Editing a nanobody against a dinitrogenase iron-molybdenum cofactor protein

The target, a dinitrogenase iron-molybdenum cofactor protein from Eubacteriales, or possibly one domain of it: MKVAVPSEGSNICTHFGHCESFTIAEVEDGKVLNKKVLDAPPHEPGLLPRLLAGEGVNVVIAGGMGSRAQDLFAQQNIKVISGASGPIDDALVAFIKGILKTGPNVCDH

The starting nanobody, numbered sequentially along its chain: QVQLQESGGGLVQAGGSLRVSCAASGRPISLHVVAWFRQAPGKEREFLAAMAPVNATDYGDSVRGRFTISRDYAKNSVDLQLDGLRPEDTAVYYCAASDGHQLTRPEEEYDYWGQGTQVTVSS

A model of the two together, with the target as the first chain:
Amino acid sequence: MKVAVPSEGSNICTHFGHCESFTIAEVEDGKVLNKKVLDAPPHEPGLLPRLLAGEGVNVVIAGGMGSRAQDLFAQQNIKVISGASGPIDDALVAFIKGILKTGPNVCDH
Amino acid sequence: QVQLQESGGGLVQAGGSLRVSCAASGRPISLHVVAWFRQAPGKEREFLAAMAPVNATDYGDSVRGRFTISRDYAKNSVDLQLDGLRPEDTAVYYCAASDGHQLTRPEEEYDYWGQGTQVTVSS
């Protein structure tokens, strides 16, 4: 399974539309197998969901994400987990263990 | 929306084994938390086991070591292997799935349910 995390350094980006990069992690049976970082693409509707679908991404763990963006990910069969915060590695470990805590979606406007 | 269908129930002698299967249609259940519950006559529904995405598992205390939850990606199913069956394991066995991502035991946390499959264990 591949998980994408909108990234600002080693932390989850708080605002989906302002992130510098995306961390793509391959996860299997309680382990992070590898990670890579991609620069954020231009802001175009549907571009990022298609790009991440092409990378084989199944899940996005994000801080905040607007409902239109979430719909575009759903069209690519990508699950969105919003309301995550803090270090990327901590979120990945918590997700793998099935204990990732999330708050309200901060981009719920 | 996910539709769930259980199979593999039946009559078995005490000490025997069964495999019950939860097949999903419409969407892959690999991104859901999937759980097995059971309900014996006159009792409340009991949590047995759950599996999160990336295959983290949780087992109810009464079935730990006897029941094993597993995922079959080819069949788009989550199975429960029932070993060392006893007459008190007689119940309707239910599959449930959640749109969430956290392992959870309360039945109200599950969004989708199958119709159930009967398991009967004779003496």
């Amino acid at each position: 399974m591949k998980v994408a995390v909108p990234s600002e350094g080693s932390n989850i980006c708080t605002h989906f539309g302002h992130c510098e990069s995306f961390t793509i992690a391959e996860v299997e049976d309680g382990k992070v197998l590898n990670k890579k970082v991609l620069d954020a693409p231009p802001h175009e509707p549907g571009l990022l969901p298609r790009l991440l679908a092409g990378e084989g991404v199944n899940v996005v763990i994000a801080g905040g994400m607007g409902s239109r963006a979430q719909d575009l990910f759903a069209q690519q069969n990508i699950k969105v987990i919003s309301g995550a915060s803090g270090p990327i590695d901590d979120a990945l470990v918590a997700f793998i263990k099935g204990i990732l805590k999330t708050g309200p979606n901060v981009c719920d406007h | 929306q996910v539709q769930l269908q259980e199979s593999g129930g039946g009559l078995v002698q005490a000490g025997g084994s069964l495999r019950v299967s939860c097949a999903a249609s419409g969407r892959p259940i690999s991104l859901h938390v999937v759980a097995w519950f059971r309900q014996a006559p006159g009792k409340e529904r009991e949590f047995l086991a759950a599996m999160a995405p990336v295959n983290a598992t949780d087992y109810g205390d009464s079935v730990r070591g006897r029941f094993t939850i597993s995922r079959d990606y080819a069949k788009n199913s989550v199975d429960l292997q029932l070993d060392g069956l006893r007459p008190e394991d007689t119940a309707v066995y239910y599959c449930a799935a959640s749109d969430g991502h956290q392992l959870t035991r309360p039945e109200e946390e599950y969004d989708y349910w199958g119709q159930g499959t009967q398991v009967t264990v004779s003496s």

All structures and binding outcomes here were predicted by a model, and none was measured in an assay.

1. With the starting nanobody as the template, the first edit was Gly100Ala, in CDR3. The glycine had made a backbone hydrogen bond to the target's Lys79. The design came out far behind in the prediction. Alanine kept that bond, so the contacts did not explain the drop.

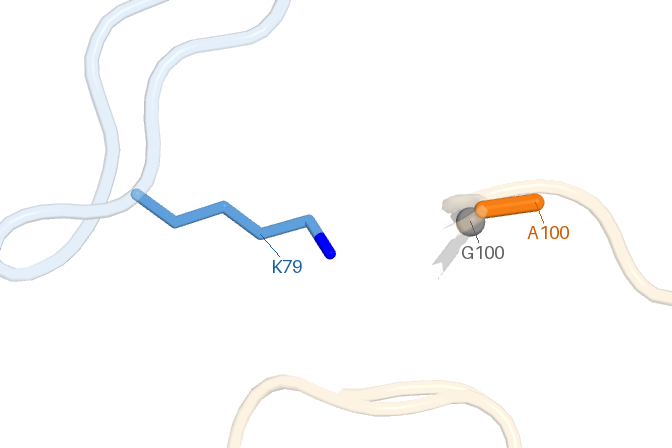
Gly100Ala beside the target's Lys79, with the old side chain gray, the new one orange and target residues blue. Here and below, any dashes link polar atoms that lie close in one sampled model; some don't hold up in repeat predictions, and the text doesn't count them.

2. This trial combined Val54Ile, Gly100Ser and Leu103Phe. Val54, in CDR2, had rested against the target's Met1, Val27, Glu28 and Phe95. In CDR3, Gly100 and Leu103 had made backbone hydrogen bonds to the target's Lys79 and Gly98, respectively. By the score, the result was far inferior. The model could not place the nanobody reliably, leaving no new contacts to interpret and no single edit to blame.

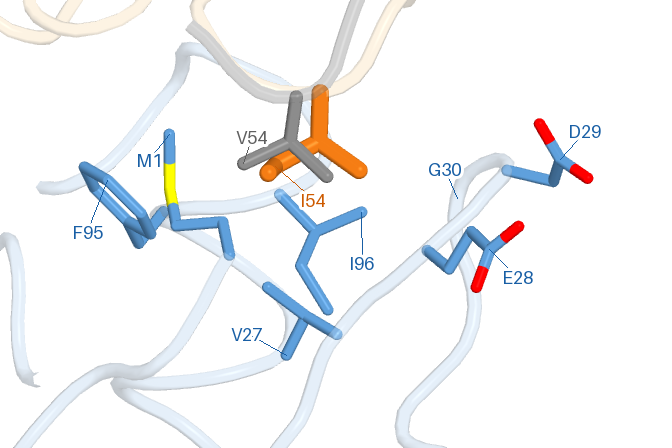
Val54Ile with the target's Met1, Val27, Glu28 and Phe95.

3. Next came Gln102Phe, in CDR3. The glutamine had lain against the target's Leu100 and hydrogen-bonded to its backbone. This design came out behind in the prediction. Phenylalanine touched the target's Ile99 instead. Its ring cannot make a conventional hydrogen bond, and a purely nonpolar side chain probably suited this loop's exposed backbone poorly.

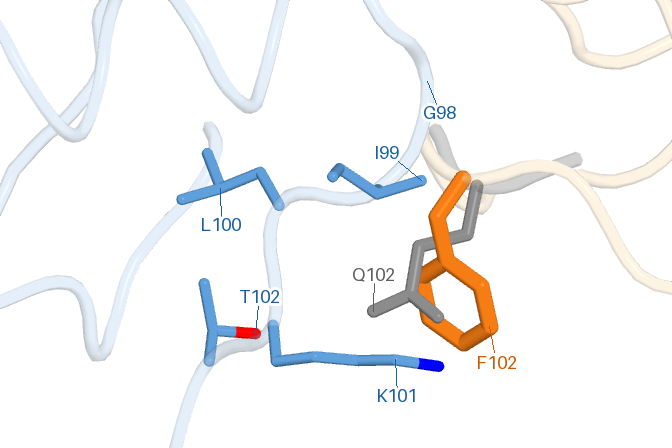
Gln102Phe with the target loop from Gly98 to Thr102.

4. Leu31Phe, Val54Pro and Gln102Asp went in together. Leu31, in CDR1, had touched the target's Met1 and Lys79, with a backbone hydrogen bond to the latter. Val54 had sat by the target's Met1, Val27, Glu28 and Phe95, and Gln102 by its Leu100. The design was about level by the score, and the template stayed. Phe31 added the target's Asn58 and Val59, Pro54 kept only Met1, and Asp102 met Ile99 and formed a salt bridge with Lys101. Elsewhere, the binder's Asn55 lost its hydrogen bond and its His101 switched backbone partners. Gains and losses may have cancelled.

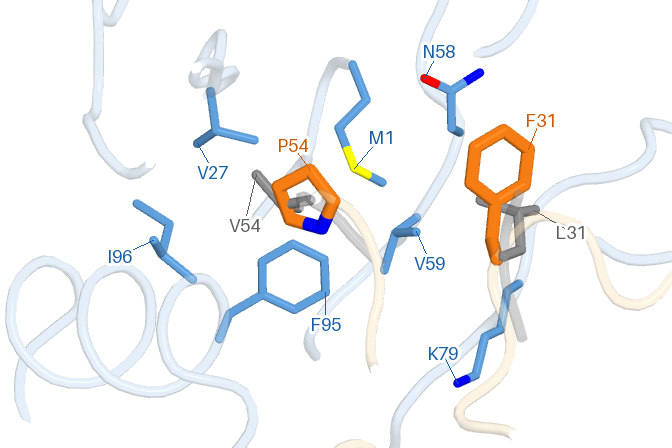
Leu31Phe and Val54Pro with the target's Met1, Asn58, Val59, Lys79 and Phe95.

5. Asn55Gly removed a CDR2 side chain that had hydrogen-bonded to the target's Asp29. The design was inferior by the score. Glycine made no lasting contact with the target, so the lost bond, or a floppier loop, may have been the cost.

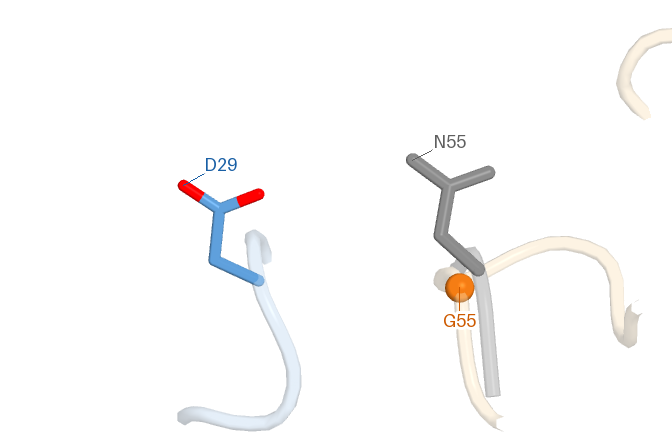
Asn55Gly beside the target's Asp29.

6. Gln102Arg replaced the glutamine that had touched the target's Leu100 and bonded to its backbone. It came out ahead in the prediction and became the template. Arginine gave up the hydrogen bond but lay along the target's Gly98, Ile99 and Leu100. Its long aliphatic stem probably covered more of this loop while its charged tip could stay in water.

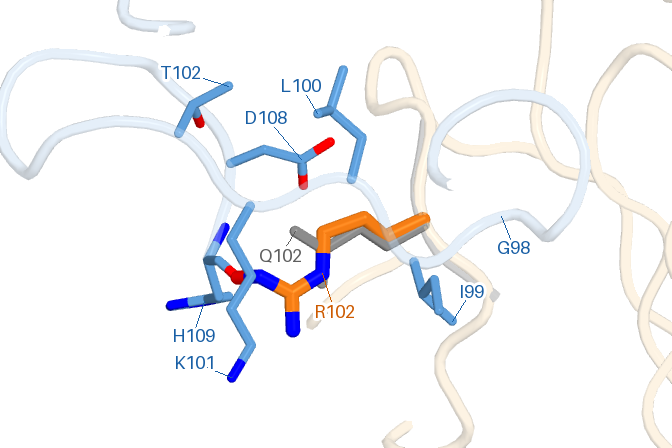
Gln102Arg with the target's Gly98, Ile99, Leu100 and Lys101.

7. This trial made Asn55Gly, Asp99Asn and Arg102Gln. Asn55 had bonded to the target's Asp29, Asp99 in CDR3 had made a backbone hydrogen bond to its Lys79, and Arg102 had covered its Gly98 to Leu100. The combination fell far behind in the prediction. Gly55 lost contact, Asn99 kept the backbone bond, and Gln102 returned to the target's Leu100 alone. Gly55 and Gln102 had each been the poorer choice in single comparisons, so the drop said little about Asn99.

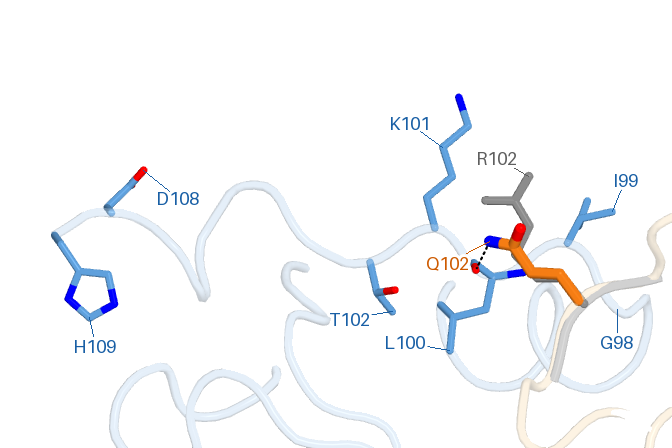
Arg102Gln with the target's Gly98, Ile99, Leu100 and Lys101.

8. Val54Ala trimmed a side chain that, in this template, had touched the target's Met1, Val27, Glu28, Phe95 and Ile96. The design was superior by the score and was carried forward. Alanine touched only Phe95 and Ile96, and the binder's Asn55 lost its bond to the target's Asp29, which was evidently dispensable here. A methyl group may have settled against the end of the target's helix more comfortably than branched valine.

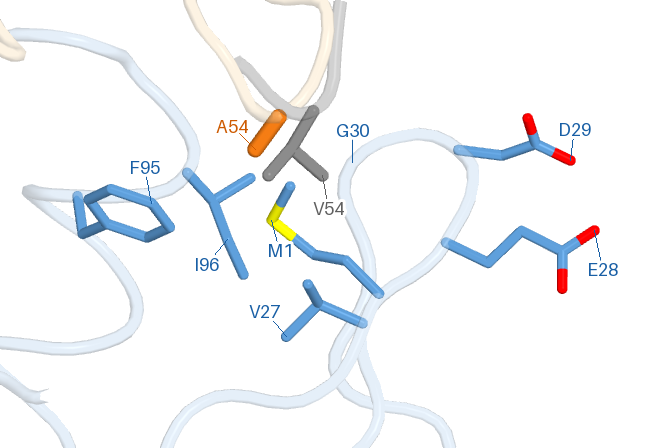
Val54Ala with the target's Met1, Val27, Glu28, Phe95 and Ile96.

9. Leu31Phe, Asp99Ser and Leu103Ala followed. Leu31 had touched the target's Asn58, both Leu31 and Asp99 had made backbone bonds to its Lys79, and Leu103 had paired with its Gly98 backbone. The prediction put this design far behind. Phe31 shifted to the target's Asn77, Ile78 and Lys79, and both Lys79 bonds survived. But Ala103 only grazed the target's Gly98, and Arg102 left its Leu100. A loosened CDR3 was a plausible cause, though no edit was isolated.

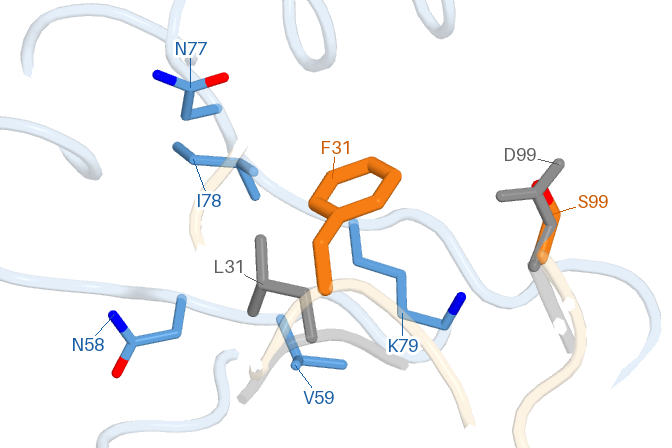
Leu31Phe and Asp99Ser with the target's Asn58, Asn77, Ile78 and Lys79.

10. The edits here were His32Tyr, Pro53Leu and Asp99Asn. His32, in CDR1, had made no consistent contact. Pro53, in CDR2, had just brushed the target's Met1 and Phe95, and Asp99 had held its backbone bond to the target's Lys79. The design came out ahead in the prediction, and all three edits entered the template. Tyr32 still made no regular contact and Asn99 kept the bond, while Leu53 settled against the target's Lys79 and Phe95. Leucine plausibly filled nonpolar space between the lysine's stem and the ring, but the credit belonged to the set.

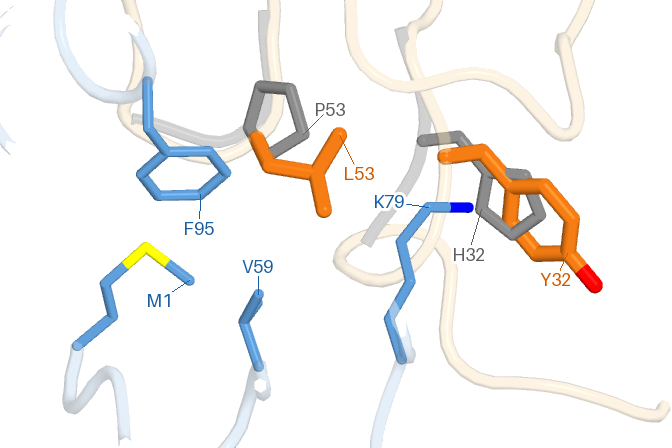
Pro53Leu and His32Tyr with the target's Met1, Val59, Lys79 and Phe95.

11. Ala52Gly, Leu53Ile and Ala54Gly altered three neighbors in CDR2. Ala52 had skimmed the target's Gly98, Leu53 had met its Lys79 and Phe95, and Ala54 its Phe95 and Ile96. By the score, the design was inferior. Ile53 kept both partners, but Gly52 lost contact, Gly54 made only faint ones, and Leu31 lost its backbone bond to the target's Lys79. Two glycines may have left the loop too flexible, with too little nonpolar surface.

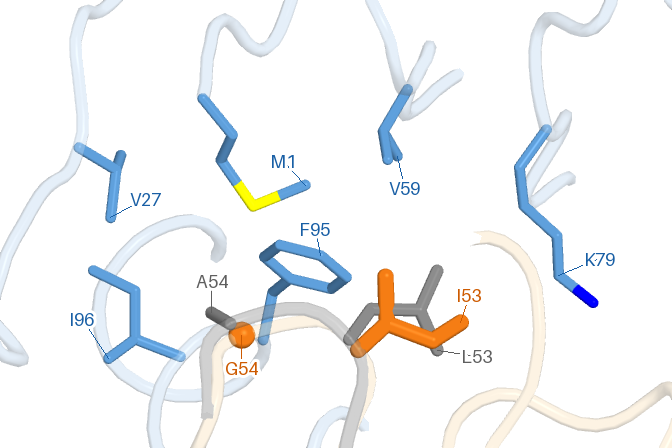
Leu53Ile and Ala54Gly with the target's Lys79, Phe95 and Ile96.

12. Ala56Ile enlarged a CDR2 residue that had rested on the target's Lys97. It came out far behind in the prediction. Isoleucine still touched Lys97, and Leu53 gained the target's Met1, but Ala54 lost the target's Phe95 and Arg102 lost its Leu100. The extra bulk probably nudged the nanobody out of position, disturbing two loops at once.

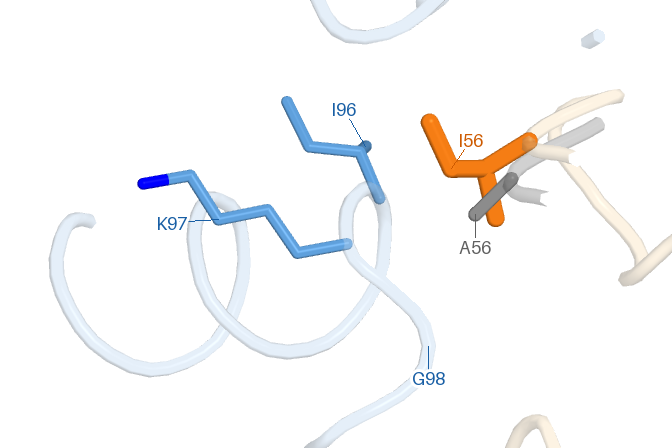
Ala56Ile with the target's Ile96, Lys97 and Gly98.

13. This trial joined Arg27Met, Pro28Tyr and Leu53Tyr. In CDR1, Arg27 had hydrogen-bonded to the target's Asn77 and Pro28 had leaned on it, while Leu53 had touched the target's Lys79 and Phe95. The result was far inferior by the score. Met27, Tyr28 and Leu31 all lost hold of Asn77. Tyr53 touched the target's Met1 and Phe95 and hydrogen-bonded to its Lys79. CDR2 also gained bonds to the target's Gly30 and Asp29, but Ala54 left Phe95. The new bonds apparently could not make up for the lost contacts.

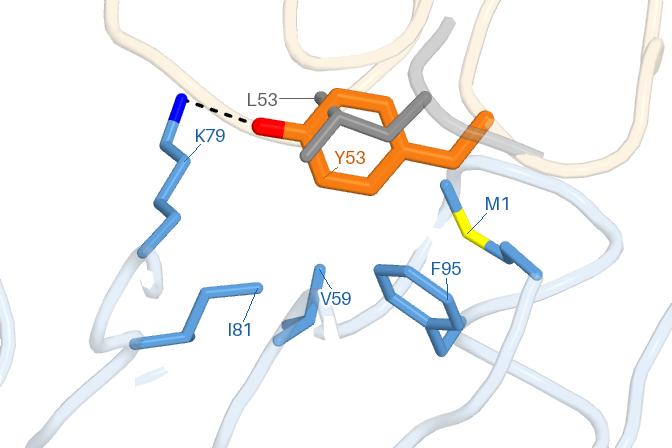
Leu53Tyr with the target's Met1, Lys79 and Phe95.

14. Arg102Lys exchanged the arginine lying along the target's Gly98, Ile99 and Leu100 for another basic residue. The prediction had the two about even, so arginine stayed. Lysine touched the same three residues, suggesting that a long stem with a positive tip mattered more than arginine's particular end group.

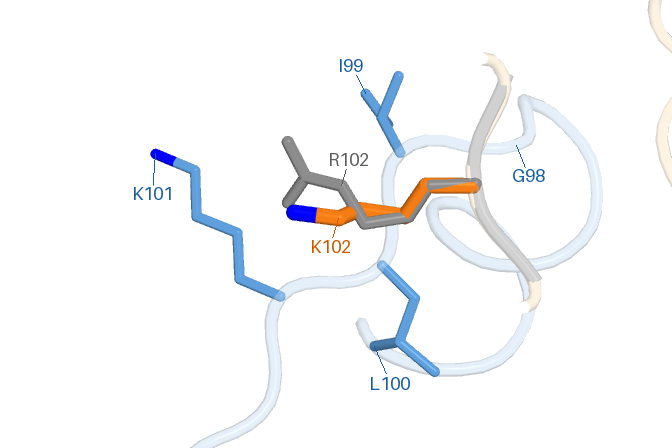
Arg102Lys with the target's Gly98, Ile99, Leu100 and Lys101.

15. Leu31Trp replaced a leucine that had touched the target's Asn77 and made a backbone bond to its Lys79. By the score, little changed, and leucine was retained. Tryptophan kept the bond and spread across the target's Ala74, Asn77, Ile78 and Lys79. There seemed to be room for a large ring here, but no reward for covering more surface.

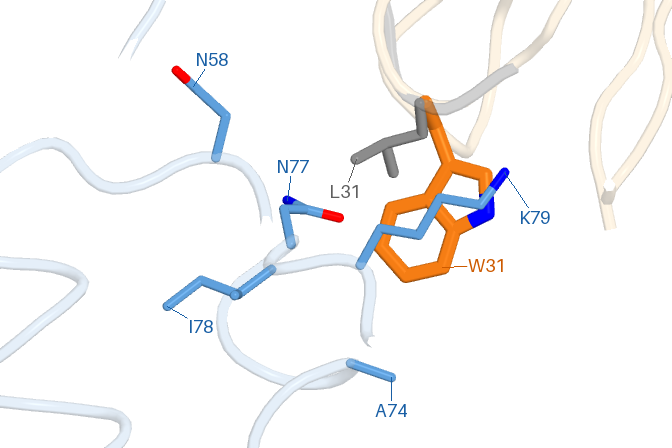
Leu31Trp with the target's Ala74, Asn77, Ile78 and Lys79.

16. Gly100Thr returned to the glycine whose backbone had bonded to the target's Lys79. The design came out roughly level in the prediction and was not adopted. Threonine only brushed Lys79, and Leu31 also lost its bond to that residue. The contacts did not explain why this was tolerated when alanine, on an earlier template, was not; size alone could not be the reason.

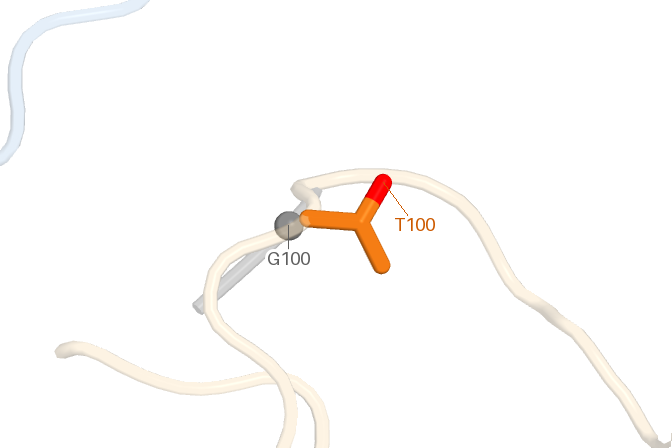
Gly100Thr, with no target residue near enough to be drawn.

17. Arg27Trp, Pro28Asp and Gly100Tyr were tried together. Arg27 and Pro28 had held the target's Asn77, and Gly100 had bonded to its Lys79. This design finished behind in the prediction. Trp27, Asp28 and Leu31 all lost Asn77, while Tyr100 traded the Lys79 bond for one to the target's Thr102. As in trial 13, releasing Asn77 may have hurt, though the edits could not be separated.

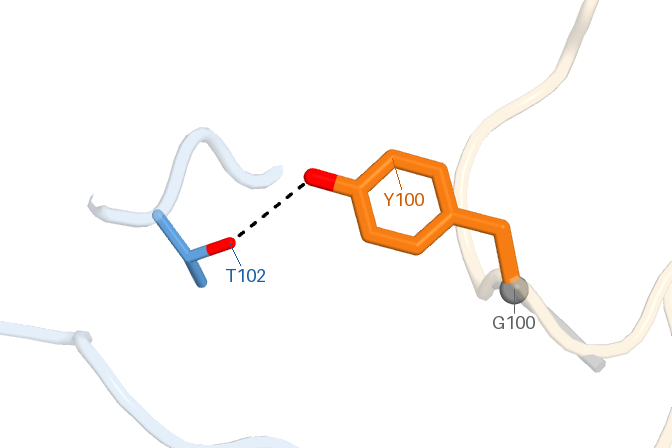
Gly100Tyr beside the target's Thr102.

18. Pro28Ile, Leu53Gly and Arg102Glu changed one residue in each CDR. Pro28 had touched the target's Asn77, Leu53 its Lys79 and Phe95, and Arg102 its Gly98 to Leu100. By the score, the design was far inferior. Ile28 lost contact, Gly53 made only glancing ones, and Ala54 left the target's Phe95. Glu102 touched the target's Leu100 and formed a salt bridge with its Lys101, and CDR2 again bonded to its Asp29 and Gly30. These polar gains probably could not replace the lost packing.

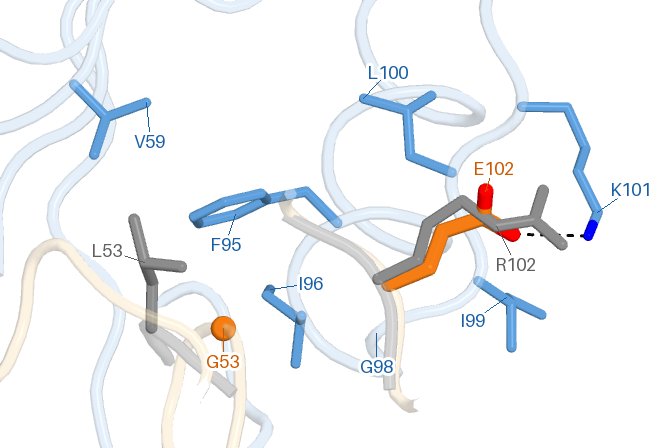
Arg102Glu and Leu53Gly with the target's Phe95, Ile96, Leu100 and Lys101.

19. Ala56Leu replaced the alanine resting on the target's Lys97. The design came out far behind in the prediction. Leucine kept that contact and Arg102 gained backbone bonds to the target's Ile99 and Leu100, but packing was lost between Arg102 and Leu100, between Ala54 and the target's Phe95, and between Leu31 and the target's Asn77. The resemblance to isoleucine suggested that bulk itself was the problem.

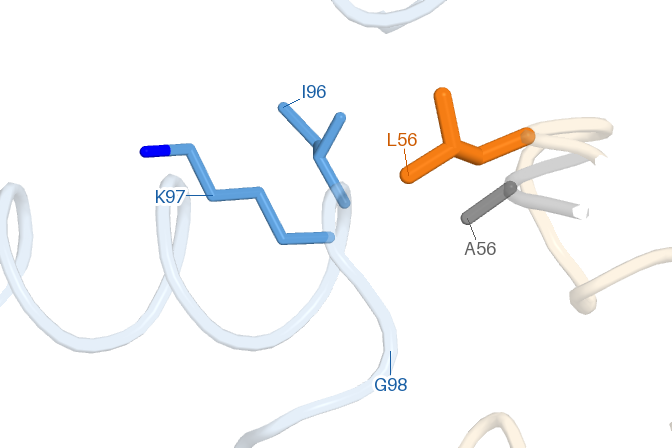
Ala56Leu with the target's Ile96, Lys97 and Gly98.

The best design overall was the template from trial 10, carrying His32Tyr, Pro53Leu, Val54Ala, Asp99Asn and Gln102Arg. It came out far ahead of the start in the prediction, with a confidently modelled interface.

Its sequence: QVQLQESGGGLVQAGGSLRVSCAASGRPISLYVVAWFRQAPGKEREFLAAMALANATDYGDSVRGRFTISRDYAKNSVDLQLDGLRPEDTAVYYCAASNGHRLTRPEEEYDYWGQGTQVTVSS

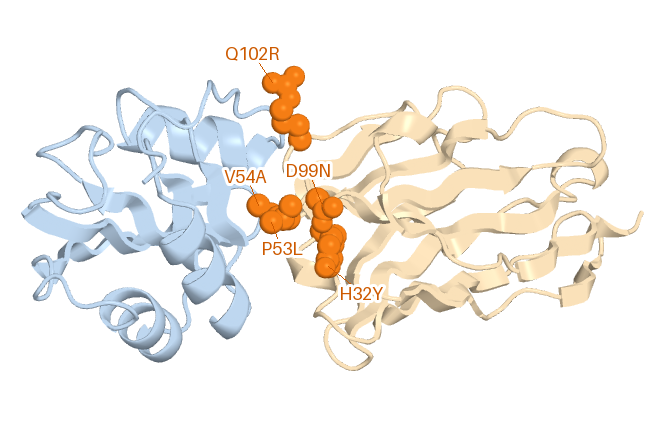
The whole final complex, with the target pale blue, the binder pale orange and side chains that differ from the start as orange spheres.

What did this target want? The predictions favored backbone hydrogen bonds from binder positions 31, 99 and 100 to the target's Lys79, and from Leu103 to its Gly98. The binder's His101, never edited, lay against the target's Ile81 and Leu100 and bonded to the latter's backbone.

Among the binder's side chains, the predictions most clearly favored a long basic residue at 102, along the target's Gly98 to Leu100, and small alanines at 54 and 56, against its Phe95 to Lys97. On evidence from combined edits only, they favored a medium-sized aliphatic residue at 53, between the target's Lys79 and Phe95, and keeping Arg27 and Pro28 on its Asn77. Position 31 accepted leucine or tryptophan.

They argued against bulk at binder position 56, phenylalanine at 102, alanine at 100 and glycines at the CDR2 positions tried. Extra hydrogen bonds or a salt bridge did not rescue predicted binding in designs that lost their packing against the target's Phe95 and Asn77.